Engineer: How does a small helical binder grip a site made mostly of loops, where greasy side chains lie among arginines and exposed backbone? The target is a DUF192 domain-containing protein from Streptomyces.

Target sequence: MRTWRDGDGTLTVDTDSGAGPEGQAVPLRIAASYRARTKGLLGRDGIEGAMMLTPCGSVHTFRMRFPIDVAYLDRKFTVLAVTTMKPGRLGLPRLRARHVVEAEAGAMERWGVRPGVRLELKAASATAPETS

Starting minibinder: MTKVEKLLKEVKEFEKRVKNPETKDFAKQIREYVEVLLKGVEEVGEEEFLKEHGLAFIKALNLLKELEAEQ

Backbone model:
């Protein structure tokens, strides 16, 4: 059983059979705690790389200042749907979705993230506990 | 009447009475969201549905309350 924690990681997209991607590891932020998932991208003017919210099956863009791409993933990290959301919108819930990945509007197309594609999401190595 | 059905009725009534076009559009989005939840309730029953998707129901409820408060 995989348990996610807030932190950084990488997203890799398998866009074509047999063809190696350009080694495209997208920087990933992981929002797993209730606080992190609730905050999301609030207060930002943009996003670099991707943010995964997990567990999550729906998103909204209230009080955001920029549009985003949203990919909905099932338990196996297969893309169920990709949408582009303007600020001030409520996305339909995807009842099979267990994870959501947010990125700059247009990024999912550039990365080849589309329904049926499987994503590889890796958390960064655990860091040593903070001493003091 | 199930909680999801009650919420859908409330959103529909709010959507009908609201005059502001932007607010009405957002109410429509909440209605469509709740309609998806209702389909899930119809498939597995409300008790089982809310065990897995209770947070989605609460999200819709809170959004409607927030939108009503802005009127």

Analyst: All structures and binding effects here come from computation, not measurement. Initially, the binder's second helix lies along the target's F62 and its loop from R89 to L95, while the third reaches target S58, L95 and several arginines.

Engineer: What does F26H/Y33F do in the second helix?

Analyst: It is predicted to bind better. H26 keeps the contact with target F62. F33 gives up tyrosine's hydrogen bond to target S58 but still rests against S58, L90 and P93, and adds L92. That largely nonpolar patch may suit a plain ring, though the mutations aren't separated here. Both carry forward.

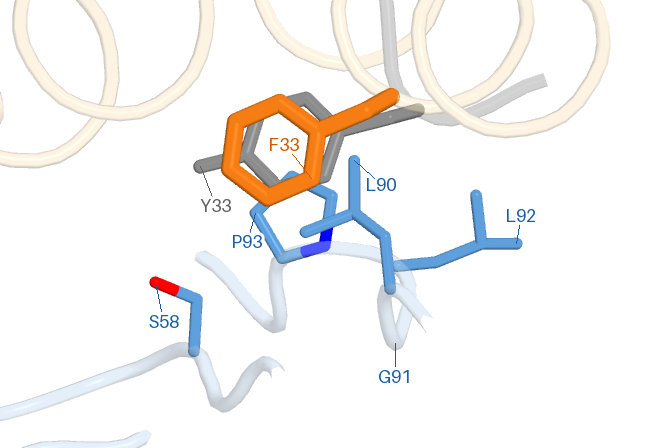
Y33F beside target S58, L90, L92 and P93, with the old side chain gray, the new one orange and target residues blue. Each close-up shows one of several predicted models, with close polar atoms joined by dashes; a bond that most other predictions lack is treated as absent in the text.

Engineer: And L55D, in the third helix?

Analyst: Computed binding goes up. The leucine had no lasting target contact, whereas aspartate forms a salt bridge with target R37, the likely source of the gain. D55 stays.

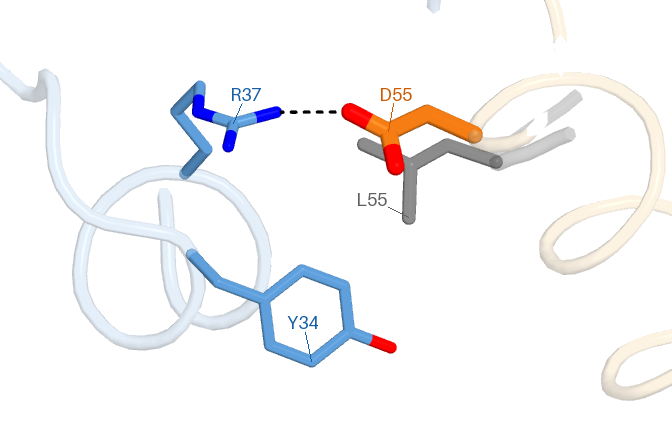
L55D with target Y34 and R37.

Engineer: What about H26D/F33S/L37Y/L63Y?

Analyst: The modelled interface deteriorates sharply, with no reliable placement for the binder. The original residues covered target F62, H60 and the L90 to P93 stretch. Serine probably leaves a gap and the tyrosines may crowd, but blame can't be assigned.

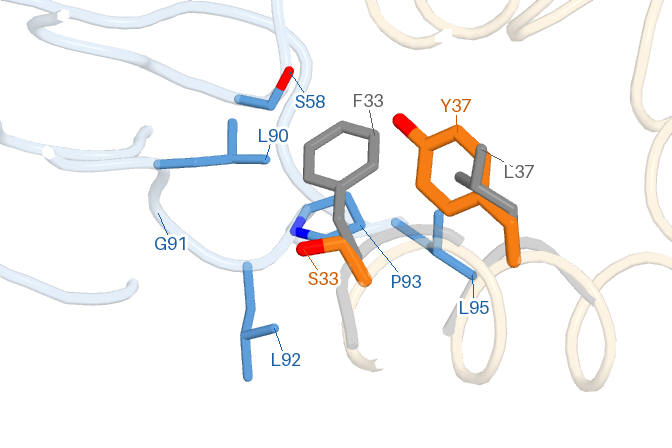
F33S and L37Y, overlaid on the earlier design's pose, with target S58, L90, P93 and L95.

Engineer: How does D25E/H26W fare?

Analyst: It is predicted to bind much worse. Tryptophan reaches beyond target F62 to G88 and R89, and binder Q29 now leans on target L90, but E25 loses aspartate's salt bridge to R89. The added packing apparently fails to compensate, or the large ring fits poorly.

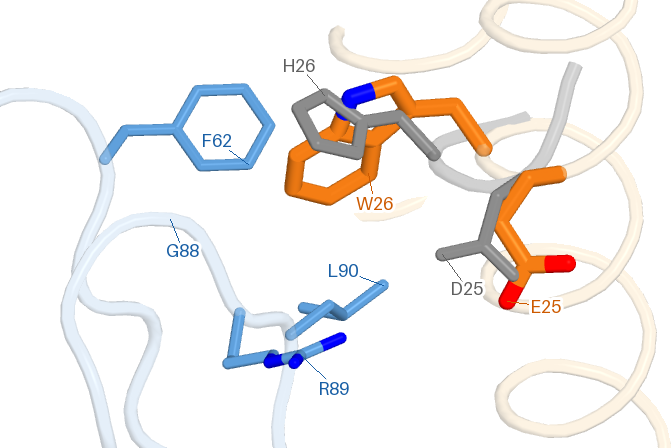
H26W and D25E with target F62, G88, R89 and L90.

Engineer: Suppose we take D25L/F33S/F49L/E70D.

Analyst: Computed binding plunges, and the binder's position becomes uncertain. The replaced residues supplied salt bridges to target R89 and R63 and packing from L90 to L95. F33S recurs, making the lost ring a suspect, though it isn't isolated.

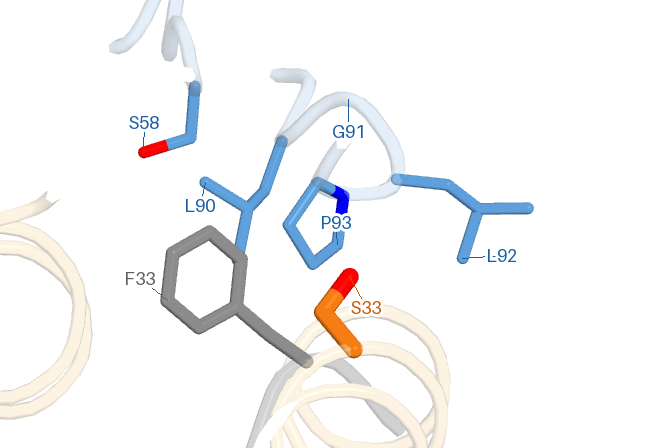
F33S with target S58, L90, L92 and P93.

Engineer: What happens with H53N alone?

Analyst: The mutant is predicted to bind worse. Histidine sits against target L95, while the smaller asparagine only grazes it, probably leaving that leucine less covered.

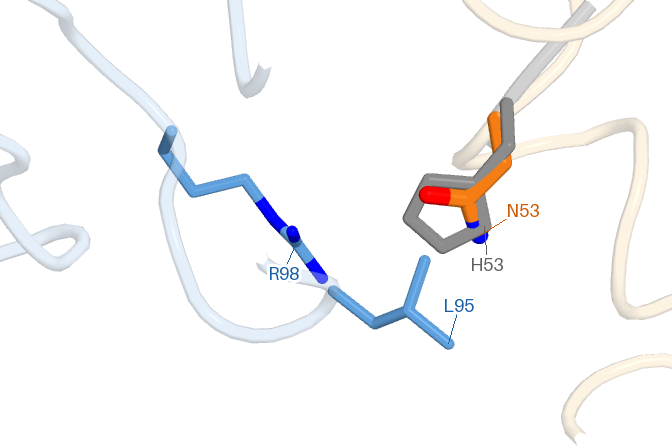
H53N with target L95 and R98.

Engineer: And within K16A/H53N/A56S/E66M?

Analyst: The modelled interface improves. In the third helix, S56 adds a hydrogen bond to target S58, and M66 settles against target F62 and R63, where glutamate only brushed R63. Binder E52 also packs against target R98. Position 16 makes no steady contact either way, and N53 remains marginal. Since H53N hurt alone, the others plausibly outweigh it. All four join the best design so far.

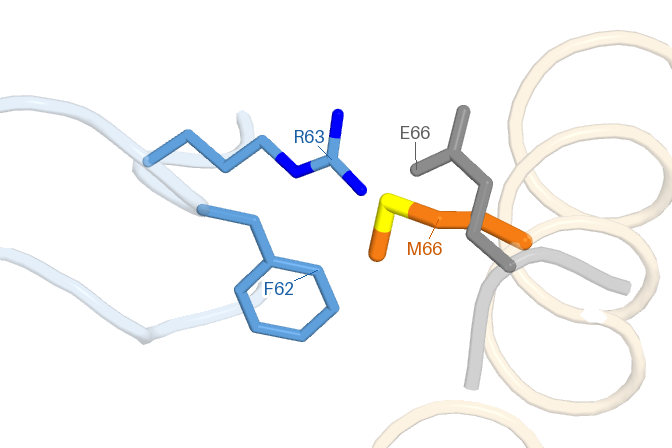
E66M with target F62 and R63.

Engineer: What comes of Q29M/I30V/V36M/K59P?

Analyst: Predicted binding is far worse, with no dependable pose. Q29 hydrogen-bonded to the backbone of target L90, and K59 to target S58; neither replacement side chain can do that. Proline may also distort the third helix, while I30V and V36M resize contacts with target L90, P93 and L95.

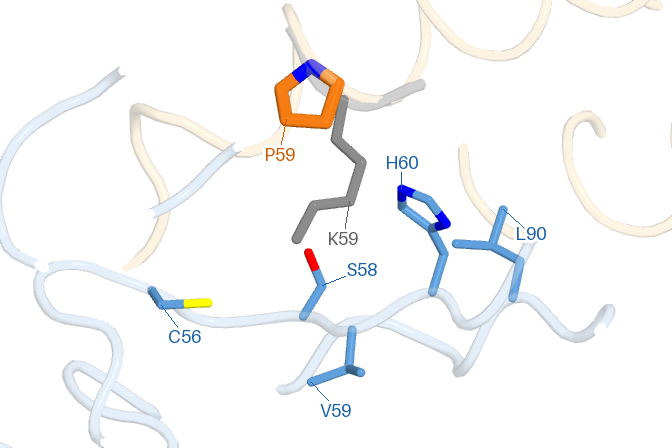
K59P, overlaid on the earlier design's pose, with target S58, V59 and H60.

Engineer: How about D25I/E32Y/I58F?

Analyst: Computed binding goes down. I25 cannot keep the salt bridge to target R89, F58 loses isoleucine's contact with target Y34, and binder Q29 lets go of the L90 backbone. Y32, like the glutamate, hardly reaches target L92, so little seems to offset those losses.

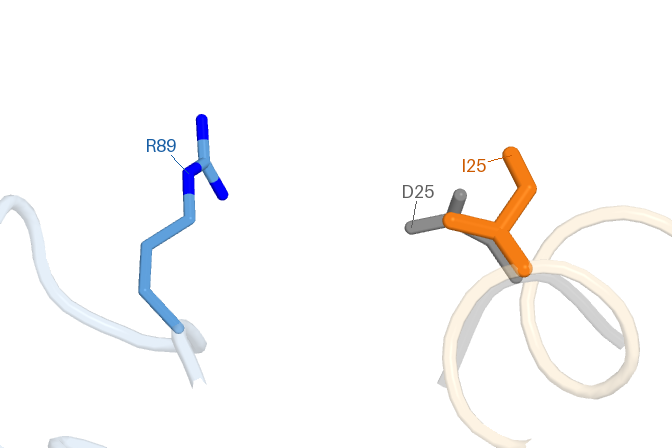
D25I with target R89.

Engineer: And F33Y/E52K/N53D/M66Y?

Analyst: The modelled interface deteriorates badly. K52 loses the salt bridges to target R75 and R98 and puts positive charge near them. Y66 keeps target R63 but loses F62. Y33 bonds to target S58, while binder S56 stops doing so and K59 leaves target H60. D53 does contact target L95. The charge reversal is a plausible cause among several.

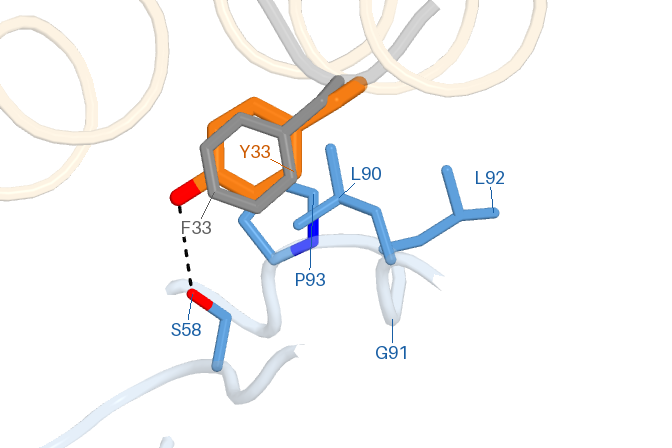
F33Y with target S58, L90, L92 and P93.

Engineer: What does E13D/E32K/F49L give?

Analyst: This mutant is predicted to bind better. L49 touches target L95 as phenylalanine did, and binder N53 now packs there too, perhaps given room by the smaller side chain. Position 13 stays off the interface and position 32 still only skims target L92, so the contacts explain little. All three are kept.

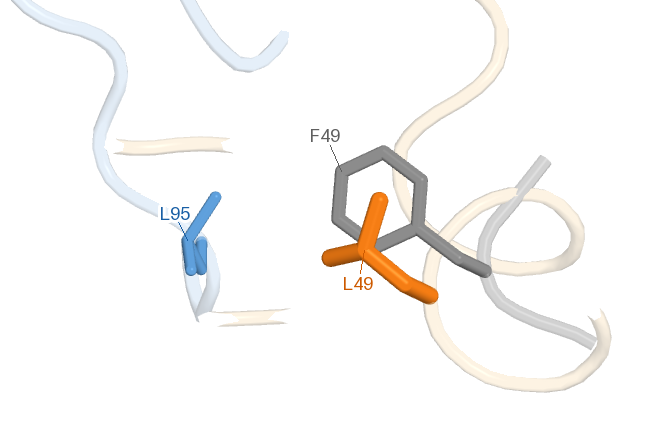
F49L with target L95.

Engineer: What is the effect of Q29L/F33Y/K59Y?

Analyst: Computed binding falls steeply. L29 trades its hydrogen bond to the target's L90 backbone for packing on F62, R89 and L90. Y59 bonds to the backbone of target H60 instead of S58, and Y33 loses touch with S58 and G91. Other contacts shift, with binder L49 leaving target L95. The new packing seems a poor substitute for the old hydrogen bonds.

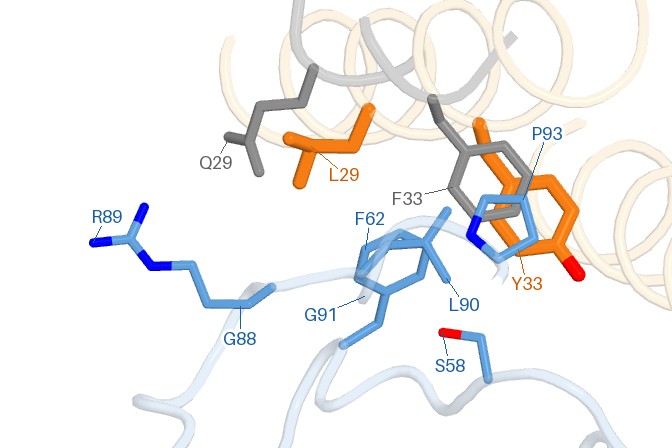
F33Y and Q29L with target S58, F62, R89, L90 and P93.

Engineer: What if the mutations are F33L/L37V?

Analyst: The result is predicted to bind far worse, without a trustworthy pose. Both residues met target P93, and F33 also spanned S58 and L90 to L92. Shrinking both probably underfills this patch, even though they stay hydrophobic.

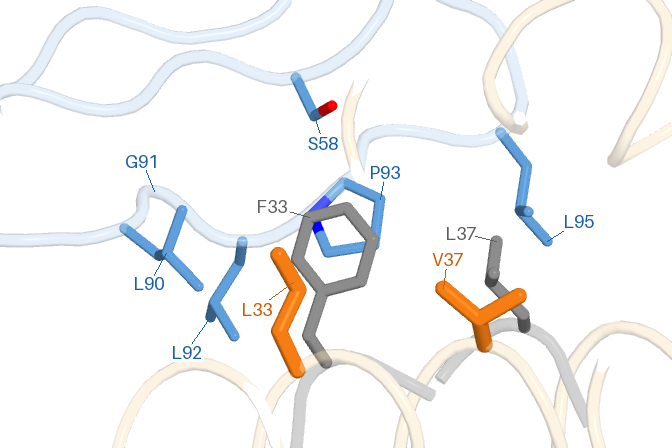
F33L and L37V with target S58, L90, L92 and P93.

Engineer: And F33Y by itself?

Analyst: The modelled interface deteriorates. Tyrosine gains a hydrogen bond to target S58 but loses contact with G91. Meanwhile binder S56 loses its own bond to S58, and binder D55 leaves target C56. The hydroxyl appears to disturb this snug patch more than it contributes.

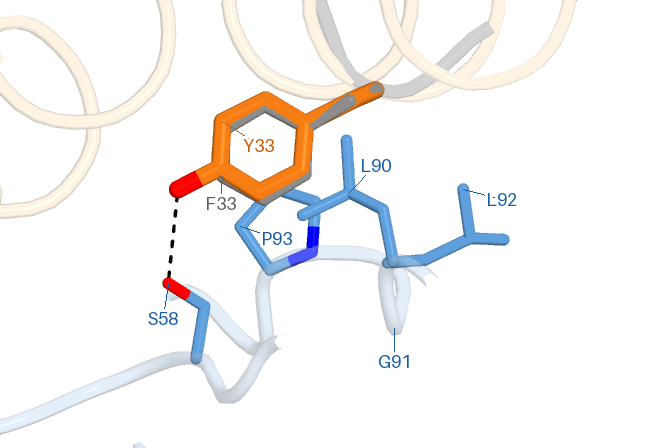
F33Y with target S58, L90, G91, L92 and P93.

Engineer: What about E10R/E42Q/E48K?

Analyst: Computed binding is essentially unchanged. These positions, one per helix, make no sustained target contact before or after, which probably explains the tolerance for added positive charge. The best design so far stands.

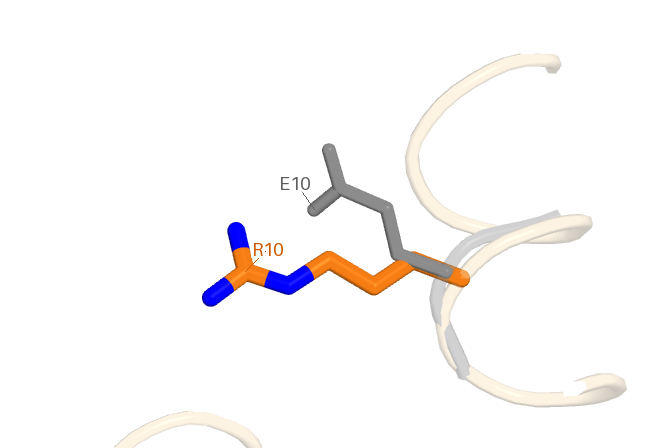
E10R, with no target residue close enough to draw.

Engineer: And A27V/S56E/K59Q?

Analyst: It is predicted to bind much worse. E56 switches from target S58 to the G57 backbone, while binder D55 loses G57 and C56. Q59 keeps a hydrogen bond to target S58 but loses its backbone and H60. Binder L37 also leaves target P93, and position 27 stays out of contact. Rearranging this polar network probably accounts for the drop.

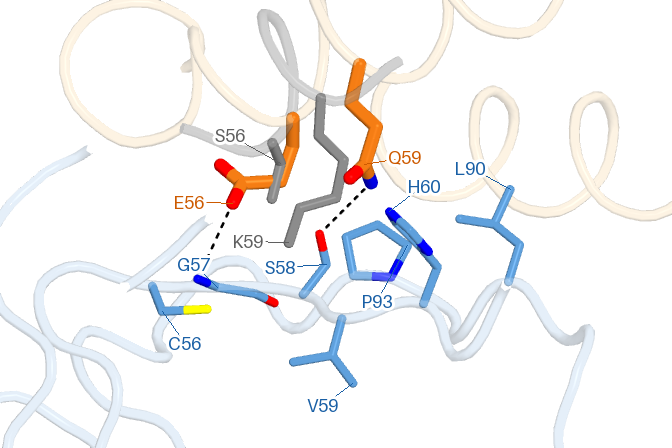
K59Q and S56E with target C56, G57, S58 and H60.

Engineer: Which design is best overall?

Analyst: The one carrying E13D/K16A/F26H/E32K/Y33F/F49L/H53N/L55D/A56S/E66M. It is predicted to bind far better than the start, with a confidently modelled interface.

Final sequence: MTKVEKLLKEVKDFEARVKNPETKDHAKQIRKFVEVLLKGVEEVGEEELLKENGDSFIKALNLLKMLEAEQ

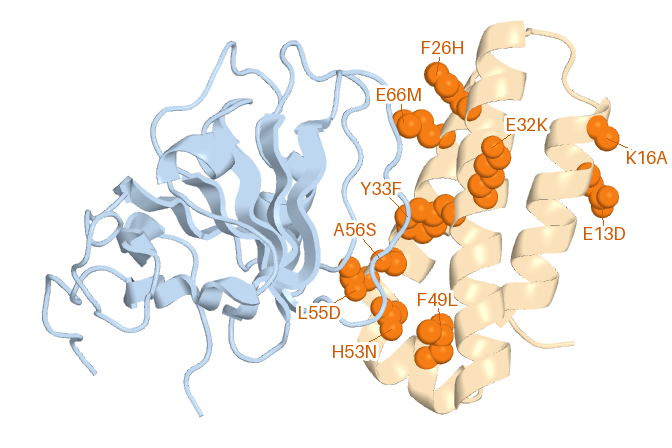
The final complex, with the target pale blue, the binder pale orange and side chains that differ from the start as orange spheres.

Engineer: So what does this target want from a binder?

Analyst: The predictions favor a hydrophobic center: phenylalanine at binder position 33, with I30, V36, L37, L49 and L63 covering the target's L90 to L95 stretch, and H26 and M66 against target F62.

Around that center, they favor specific polar partners. Binder Q29 bonds to the target's L90 backbone, S56 and K59 to target S58, and N62 to target Y34, while E52 pairs with target R75 and R98. Aspartate beats leucine at binder position 55, although in the final model it meets target C56 and G57 rather than R37.

They disfavor tyrosine at binder position 33, and H53N on its own. With less certainty, because the mutations came in groups, they argue against shrinking F33, enlarging H26, reversing the charge of E52, or replacing D25, Q29 or K59.